Scientist: The target is a SAF domain-containing protein from Pseudonocardiaceae.

Target sequence: MLATLAAVMALQPRPGPASDGVPVLVAARDLAPGHVLEPDDVARRTMPAELAPGGVLSEVDEATGRVLGTASRSGEPLTDVRLAGPAQTALTTGDPRHAAVPIRLADPDVADLLHPGRRVDIVTTATRSGNSSVLAEQAPVIAVRPTGDRHDQGRLIVVGLPEGLAPAVAAASLTQSVTVTLR

Starting binder sequence: SFMAAFANLSLEELVDISEQYVEYMERQIREARDVDGNPEKAAALRRAKEENKRGFEALIAKKEAAQ

Structure prediction before any mutation:
């Protein structure tokens, strides 16, 4: 019994030396397409250089505030081709695969400049670096609600987004500063 | 399809937003049909509008029942 257990433990893979390892970012959990990456969505790992995929990200700041274009499993290396670019949103405006997303604007005076049909860029400043990140370009404004007289909690707008981006932007609106810039 | 993002809105907000959403989508449907000459796109937009309209109506009914 004890000799058999020791043999099994000796046969288990051991962490390799990091002598040829390179830093890579991996998904810390399963991530859906359209997810806006946060620092705790990614983890830094050391990987043998010959196993690292081309285009893999290596620093948390490279990923934070970027949007996944495809699903990722926990432990999967994050590569640049998996990230959605801002121009992708502009191509899908008016597409029936758009979803309506509510956004509460922190500055209600920005909402006075908006009307249905206006196009806006959606941005966040919730990255660790403090840099803003464009979540969507040229998103159509669907609705603008005037400020309620009993609840001065900012102005509510609704924008159209591709289905893949919509859950991530909705979550960012609830947990981070999200605003719009005018074109 | 992701009406959960709207679940925290007030009844007044949901009613106003749903009305503006329907009006916006009806304009998009007419543009797809009449300007773009694309009845397949117009039909897809109509299906999306009706799906989301039902979602808004369900949330509104839920909020009304809770009052």
């Amino acid at each position: 019994m004890l000799a058999t257990l020791a043999a099994v433990m000796a046969l288990q893979p051991r962490p390799g030396p990091a002598s040829d390892g390179v830093p890579v970012l991996v998904a810390a959990r399963d991530l859906a397409p359209g997810h806006v990456l946060e620092p705790d969505d990614v983890a830094r790992r050391t990987m043998p250089a010959e196993l690292a995929p081309g285009g893999v990200l290596s620093e948390v700041d490279e990923a934070t505030g970027r949007v996944l274009g495809t699903a990722s499993r926990s432990g999967e290396p994050l590569t640049d081709v998996r990230l959605a670019g801002p121009a992708q949103t502009a191509l899908t405006t008016g597409d029936p695969r758009h979803a309506a997303v509510p956004i509460r604007l922190a500055d209600p005076d920005v909402a006075d400049l908006l009307h249905p049909g206006r196009r806006v860029d959606i941005v966040t400043t919730a990255t660790r670096s403090g840099n803003s990140s464009v979540l969507a370009e040229q998103a159509p404004v669907i609705a603008v609600r005037p400020t309620g007289d009993r609840h001065d909690q900012g102005r509510l707008i609704v924008v159209g987004l591709p289905e893949g981006l919509a859950p991530a932007v909705a979550a960012a609106s609830l947990t981070q500063s999200v605003t719009v810039t005018l074109r | 399809s992701f009406m959960a993002a709207f679940a925290n809105l007030s009844l007044e907000e949901l009613v106003d937003i749903s009305e503006q959403y329907v009006e916006y989508m009806e304009r998009q449907i007419r543009e797809a049909r009449d300007v773009d000459g694309n009845p397949e796109k117009a039909a897809a937009l109509r299906r999306a509008k009706e799906e989301n309209k039902r979602g808004f109506e369900a949330l509104i009914a839920k909020k009304e029942a809770a009052q």

Colleague: Every structure and binding outcome here is a computed prediction, with no experimental measurement behind it.

Scientist: Does changing the binder's glutamate 12 to aspartate and glutamate 57 to aspartate improve, impair or maintain binding?

Colleague: It is predicted to improve binding, so both substitutions enter the parent sequence on which the next step builds. In the binder's second helix, Glu12 forms a salt bridge with target Arg145, whereas the shorter Asp12 makes a backbone hydrogen bond to it. Position 57, in the third helix, has no steady target contact either way. Asp12 is the likelier contributor, but the effects aren't separated.

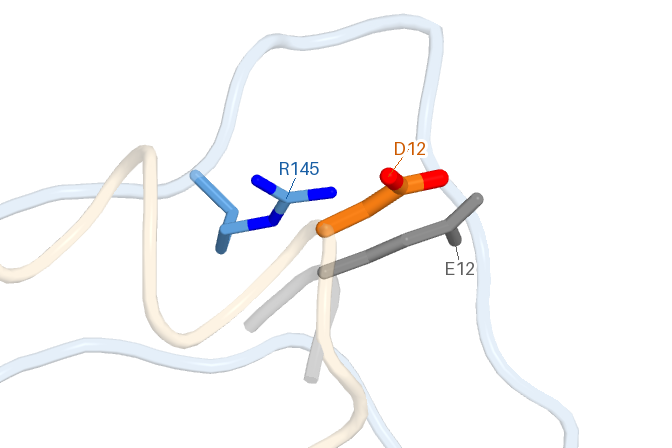
Glutamate 12 to aspartate beside target Arg145, with the old side chain gray, the new one orange and the target residue blue. Dashes in these pictures mark polar contacts in a single prediction; the text goes by what most predictions agree on, which may be fewer bonds.

Scientist: With leucine 9 to isoleucine and tyrosine 24 to methionine, would the binder lose its grip?

Colleague: Yes, its predicted grip loosens greatly, leaving no reliable bound arrangement. In the parent, loop residue Leu9 rests against target Leu156, and Tyr24 in the second helix against target Ile142. Both replacements are hydrophobic, which suggests that shape matters at one or both sites.

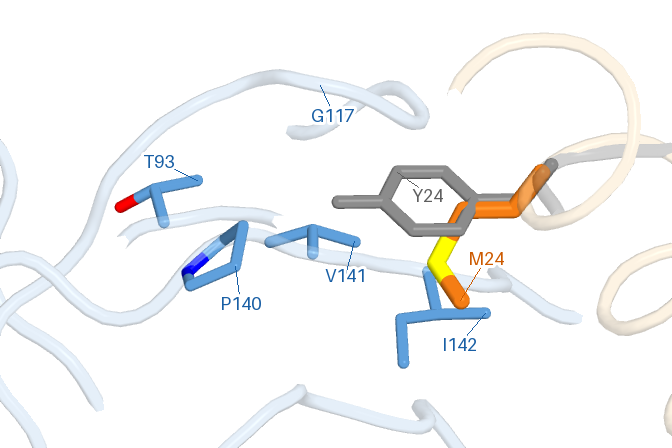
Tyrosine 24 to methionine, overlaid on the parent's pose near target Pro140, Val141 and Ile142.

Scientist: After aspartate 36 to glycine and glycine 55 to glutamine, does it hold on as well as before?

Colleague: No, it is expected to hold on less well. Neither position, in the second and third helices respectively, steadily touches the target before or after. Binder Asp16 does lose its packing against target Arg145, so the effect may be indirect.

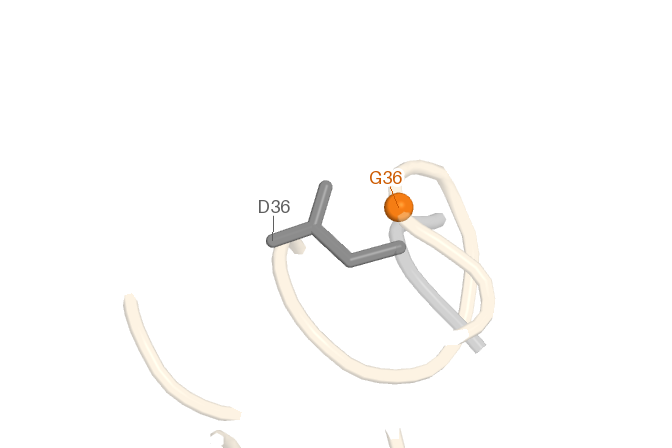
Aspartate 36 to glycine, with no target residue close enough to draw.

Scientist: Do phenylalanine 6 to leucine and glutamate 13 to tyrosine sacrifice binding strength?

Colleague: Yes, predicted strength falls sharply, and the binder's placement becomes uncertain. Phe6, in the first helix, sits against the target's hydrophobic Ala100, Val101, Pro102 and Val158. Glu13, in the second, forms a salt bridge with target Arg104 and leans on Arg145 and Leu156, although it lies near the target's negative Asp149. Tyrosine would remove that repulsion but also the salt bridge, and leucine may underfill the hydrophobic patch.

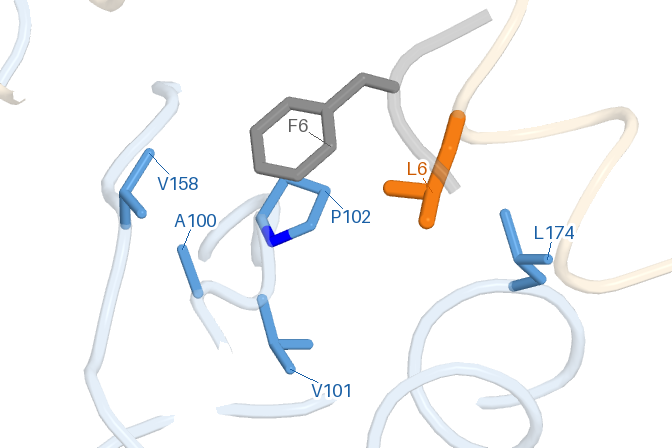
Phenylalanine 6 to leucine, overlaid on the parent's pose near target Ala100, Val101, Pro102 and Val158.

Scientist: Do alanine 5 to glutamine and aspartate 16 to glutamine disrupt association with the target?

Colleague: Yes, modelled association is badly disrupted, with no dependable pose. The parent's Ala5, in the first helix, touches target Pro102, and its Asp16, in the second, both packs against target Arg145 and pairs with its charge. Neutral glutamine cannot keep that salt bridge, and at position 5 it brings a polar group to a nonpolar surface. Either could be responsible.

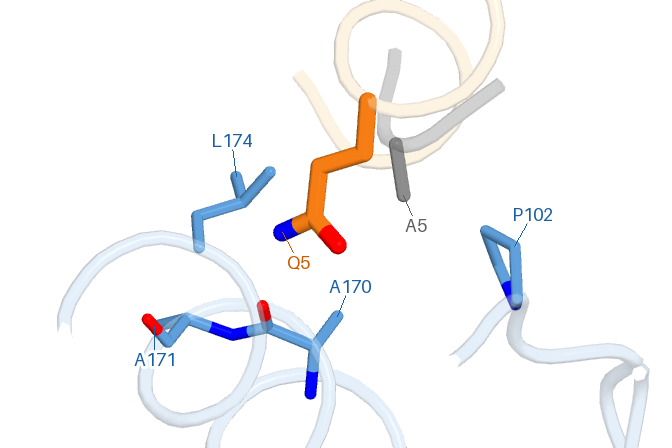
Alanine 5 to glutamine, overlaid on the parent's pose near target Pro102 and Ala170.

Scientist: What is your estimate for arginine 47 to glutamate with alanine 48 to glutamine?

Colleague: Predicted binding stays about the same, so the parent sequence is kept. In the third helix, position 47 makes no steady target contact with either charge. Ala48 only grazes target Pro96, while Gln48 hydrogen bonds to the backbone of target His98. Binder Ala44 loses its contact with Pro96, which may offset that gain.

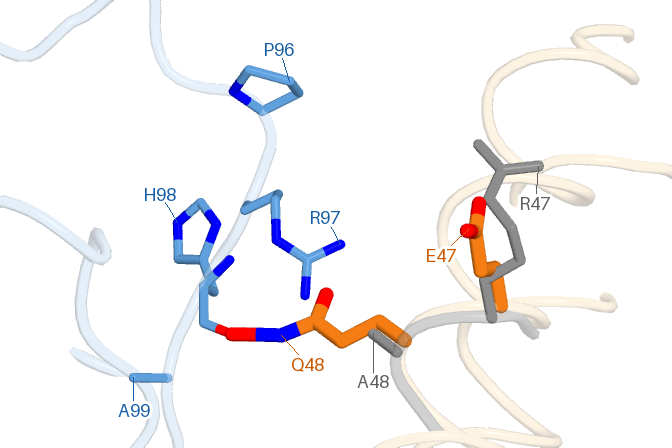
Arginine 47 to glutamate and alanine 48 to glutamine near target Pro96, Arg97 and His98.

Scientist: Would glutamine 20 to phenylalanine and leucine 45 to tyrosine loosen the grip?

Colleague: Yes, the computed grip is far weaker, and the binder cannot be placed reliably. Gln20, in the second helix, lies against target Ala143 and hydrogen bonds to the backbone of target Val144. Leu45, in the third, touches target Pro96. Phenylalanine's side chain cannot make that bond, and either new ring might crowd the interface.

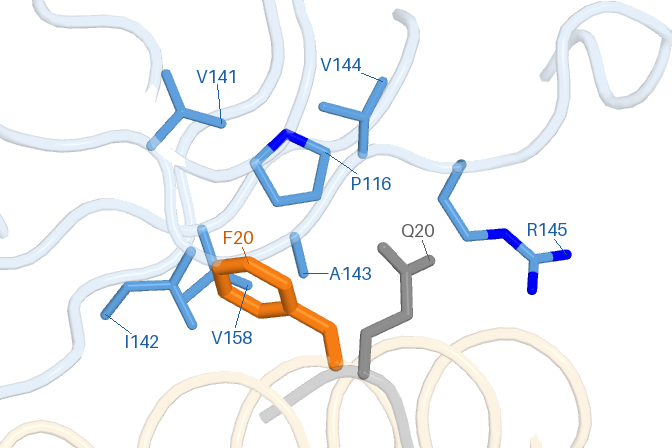
Glutamine 20 to phenylalanine, overlaid on the parent's pose near target Ala143 and Val144.

Scientist: With isoleucine 17 to tryptophan and tyrosine 24 to tryptophan, does the binder still hold on as well?

Colleague: No, it is predicted to hold far less well, with no clear binding position. Along the second helix, Ile17 fits against target Arg145, Leu156 and Val158, and Tyr24 against target Ile142. This face may lack room for one or both tryptophans.

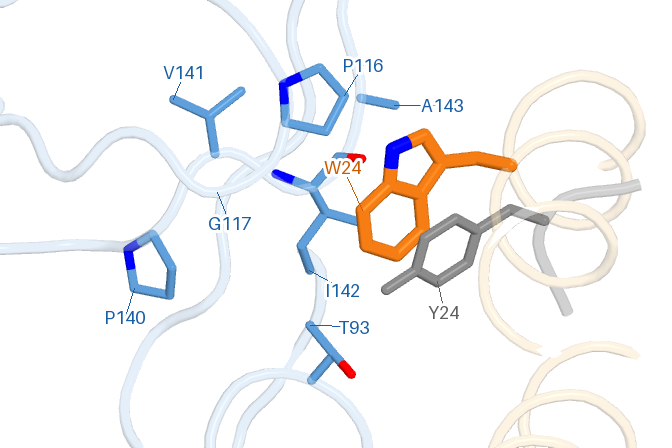
Tyrosine 24 to tryptophan near target Pro140, Val141 and Ile142.

Scientist: Do phenylalanine 2 to histidine and alanine 48 to histidine cost binding strength?

Colleague: No, predicted strength improves, and both join the parent sequence. Where Ala48 scarcely reaches target Pro96, His48 packs against it and hydrogen bonds to the backbones of target Pro96 and His98. A ring with polar nitrogens seems well suited here. Loop position 2 has no steady contact before or after in this comparison, so His48 is the plausible, though unisolated, cause.

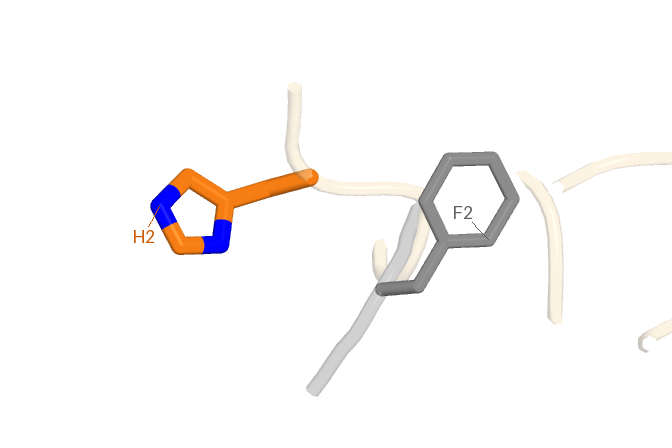
Phenylalanine 2 to histidine, with no target residue close enough to draw.

Scientist: Is association disrupted by asparagine 38 to aspartate and glycine 55 to glutamine?

Colleague: Yes, modelled association weakens. Neither loop position 38 nor position 55 has a steady target partner in either version, so the contacts don't explain it. Both steps containing Gln55 fare worse, which casts suspicion on it.

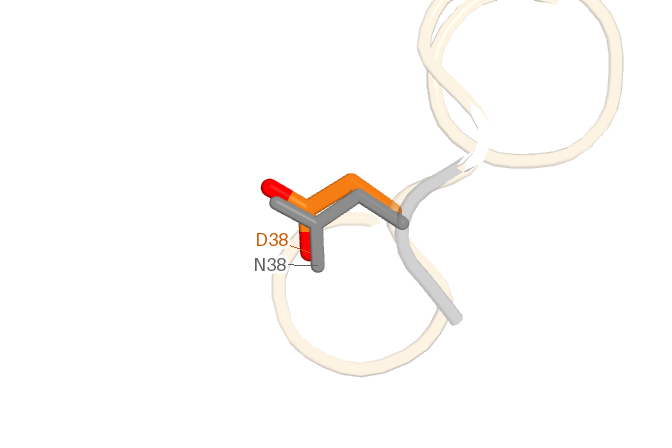
Asparagine 38 to aspartate, with no target residue near enough to show.

Scientist: Would serine 10 to tryptophan with glutamine 20 to phenylalanine improve, impair or maintain binding?

Colleague: It is expected to impair binding severely, and no trustworthy pose emerges. Binder Ser10 lies in a loop without steady target contact, while replacing Gln20 again removes the group that bonds to target Val144. That loss is a reasonable explanation, though Trp10 may do its own harm.

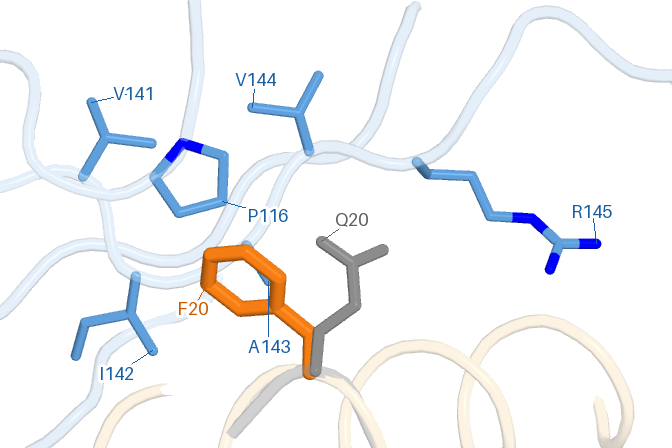
Glutamine 20 to phenylalanine, overlaid on the parent's pose beside target Ile142, Ala143 and Val144.

Scientist: With arginine 47 to glutamate and histidine 48 to serine, would the binder lose grip?

Colleague: Yes, its predicted grip loosens greatly. Glu47 gains packing and a salt bridge with target Arg97. Ser48 bonds to the target's His98 backbone and Glu163, but loses histidine's hold on Pro96. The pose also shifts: binder Asn52 bonds to the His98 backbone, binder Glu51 approaches the like-charged Glu163, and binder Asp12 loses its bond to target Arg145. The losses and repulsion apparently outweigh the gains.

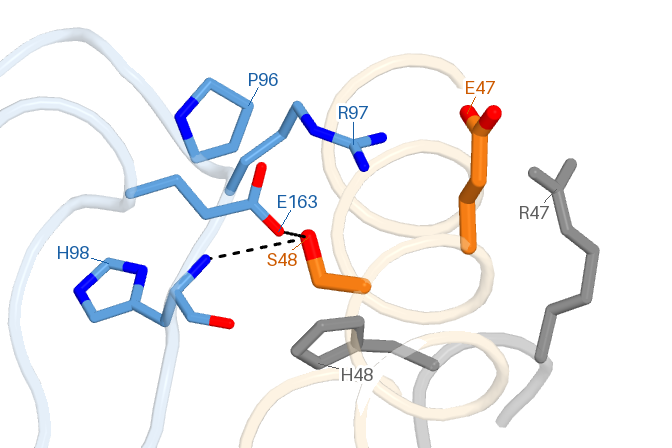
Arginine 47 to glutamate and histidine 48 to serine near target Pro96, Arg97, His98 and Glu163.

Scientist: Does a variant with phenylalanine 6 to glutamine and alanine 44 to tryptophan hold on as well?

Colleague: No, its computed hold is much poorer and its pose unresolved. Glutamine puts a polar amide where Phe6 covers the hydrophobic patch around target Val101 and Val158. In the third helix, little Ala44 sits against target Pro96, where tryptophan may not fit.

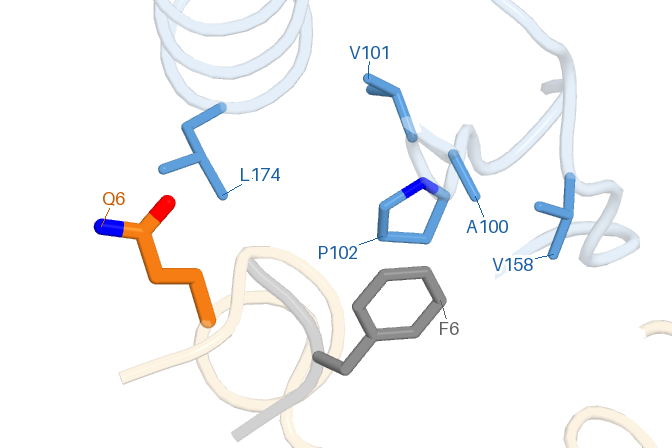
Phenylalanine 6 to glutamine, overlaid on the parent's pose near target Val101, Pro102 and Val158.

Scientist: Is strength sacrificed by phenylalanine 6 to isoleucine and glutamate 13 to aspartate?

Colleague: Yes, predicted strength drops steeply, without a convincing bound structure. Isoleucine stays hydrophobic but lacks Phe6's broad ring. Aspartate stays negative but may be too short for Glu13's salt bridge to target Arg104.

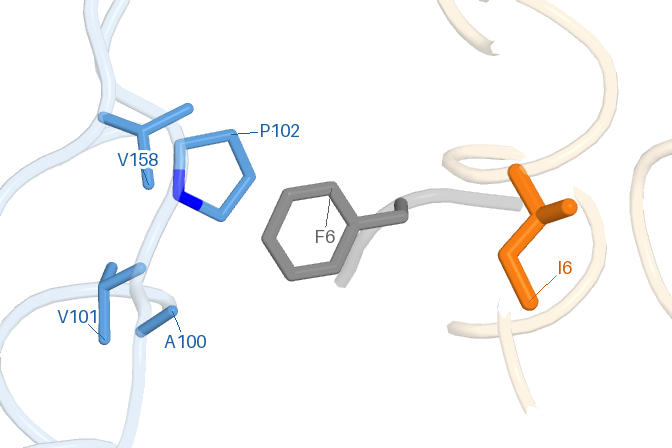
Phenylalanine 6 to isoleucine, overlaid on the parent's pose near target Ala100, Val101, Pro102 and Val158.

Scientist: Do alanine 5 to glycine and tyrosine 21 to histidine disrupt association?

Colleague: Yes, association is predicted to weaken. Gly5 only brushes target Pro102, which alanine rests against. In the second helix, His21 keeps tyrosine's contact with target Ile142 but loses target Ala100. Both substitutions reduce nonpolar coverage, a likely cause.

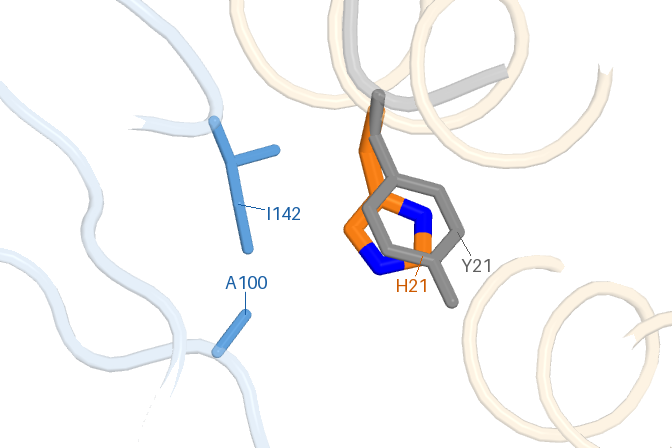
Tyrosine 21 to histidine beside target Ala100 and Ile142.

Scientist: What is your estimate for isoleucine 17 to leucine and glutamine 20 to tyrosine?

Colleague: Predicted binding is greatly impaired, and the pose is uncertain. Leucine's different branching may spoil Ile17's fit against target Leu156 and Val158. Tyrosine, like phenylalanine, may be too bulky where Gln20 meets target Ala143 and Val144.

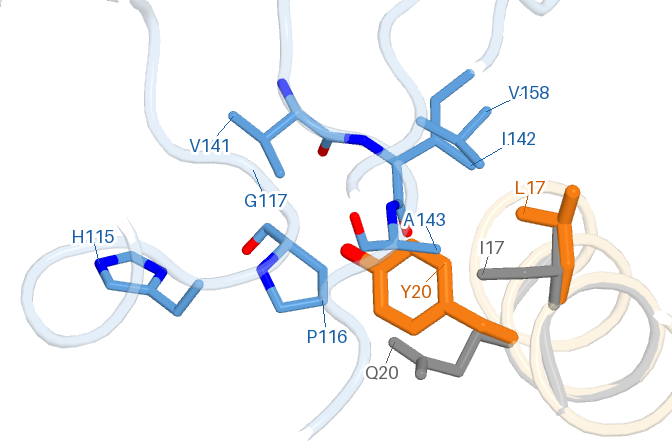
Isoleucine 17 to leucine and glutamine 20 to tyrosine, overlaid on the parent's pose near target Ile142, Ala143 and Val158.

Scientist: Would alanine 5 to leucine and lysine 62 to glutamate loosen the grip?

Colleague: No, the predicted grip tightens, and both enter the parent sequence. Leu5 keeps the contact with target Pro102 and extends to target Val101 and Ala170, while binder Ile17 gains packing against target Arg145. Position 62, in the third helix, has no steady target contact either way. Fuller hydrophobic coverage is the natural inference, although Glu62 could contribute.

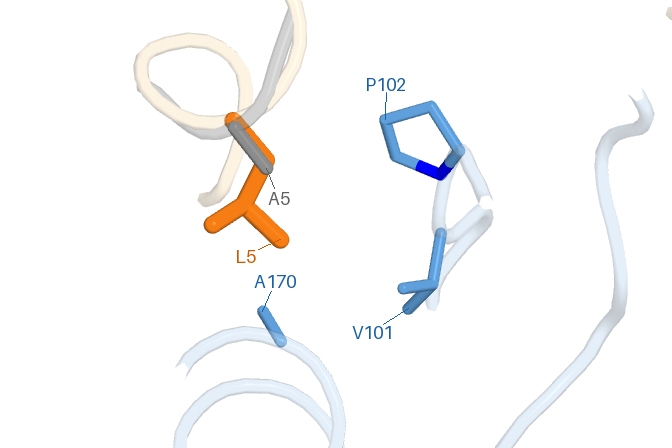
Alanine 5 to leucine beside target Val101, Pro102 and Ala170.

Scientist: After leucine 5 to alanine and histidine 48 to alanine, does the binder hold on as well?

Colleague: No, its modelled hold is far weaker. Ala5 retains only target Pro102. Ala48 touches target Arg97 but gives up histidine's backbone bonds and packing against target Pro96. This supports the value of Leu5, His48 or both.

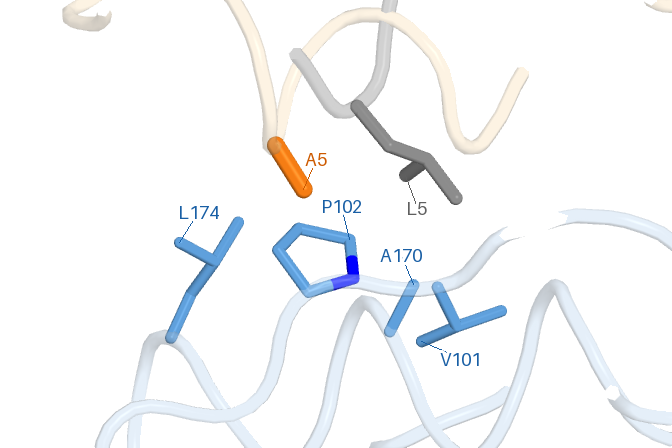
Leucine 5 to alanine near target Val101, Pro102 and Ala170.

Scientist: Which design comes out best?

Colleague: The parent sequence carrying His2, Leu5, Asp12, His48, Asp57 and Glu62 is predicted to bind far better than the start, with a confidently modelled interface. In that model, His2 rests against target Ala99, Ala166 and Pro167, while Asp12 shows no steady contact.

Final sequence: SHMALFANLSLDELVDISEQYVEYMERQIREARDVDGNPEKAAALRRHKEENKRGFDALIAEKEAAQ

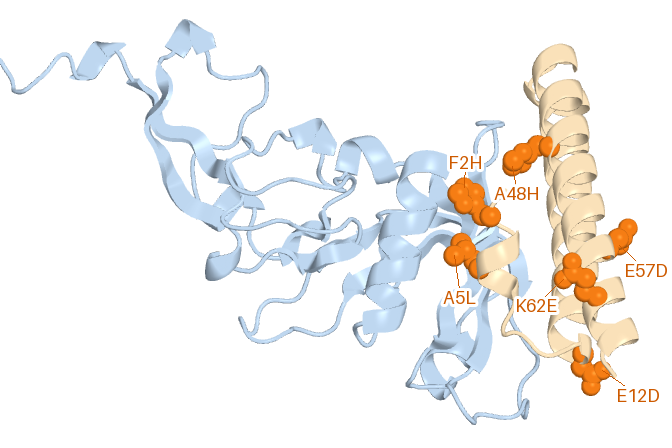
The final complex, with the target pale blue, the binder pale orange and side chains that differ from the start as orange spheres.

Scientist: What does this target want from a binder?

Colleague: The predictions favor closely fitted nonpolar surfaces: binder Leu5 and Phe6 around target Val101 and Pro102, binder Leu9 and Ile17 against target Leu156, and binder Tyr21 and Tyr24 over target Ile142. They favor the binder's acidic Glu13 and Asp16 facing target Arg104 and Arg145, and side chains such as its Gln20 and His48 that hydrogen bond to the target's backbone.

Because substitutions come in pairs, individual blame remains an inference. Still, the predictions argue against losing the ring at binder position 6, adding one at 20, shrinking 5 or 48, or putting glutamine at 55. Even conservative swaps at 9, 13 and 17 deserve caution.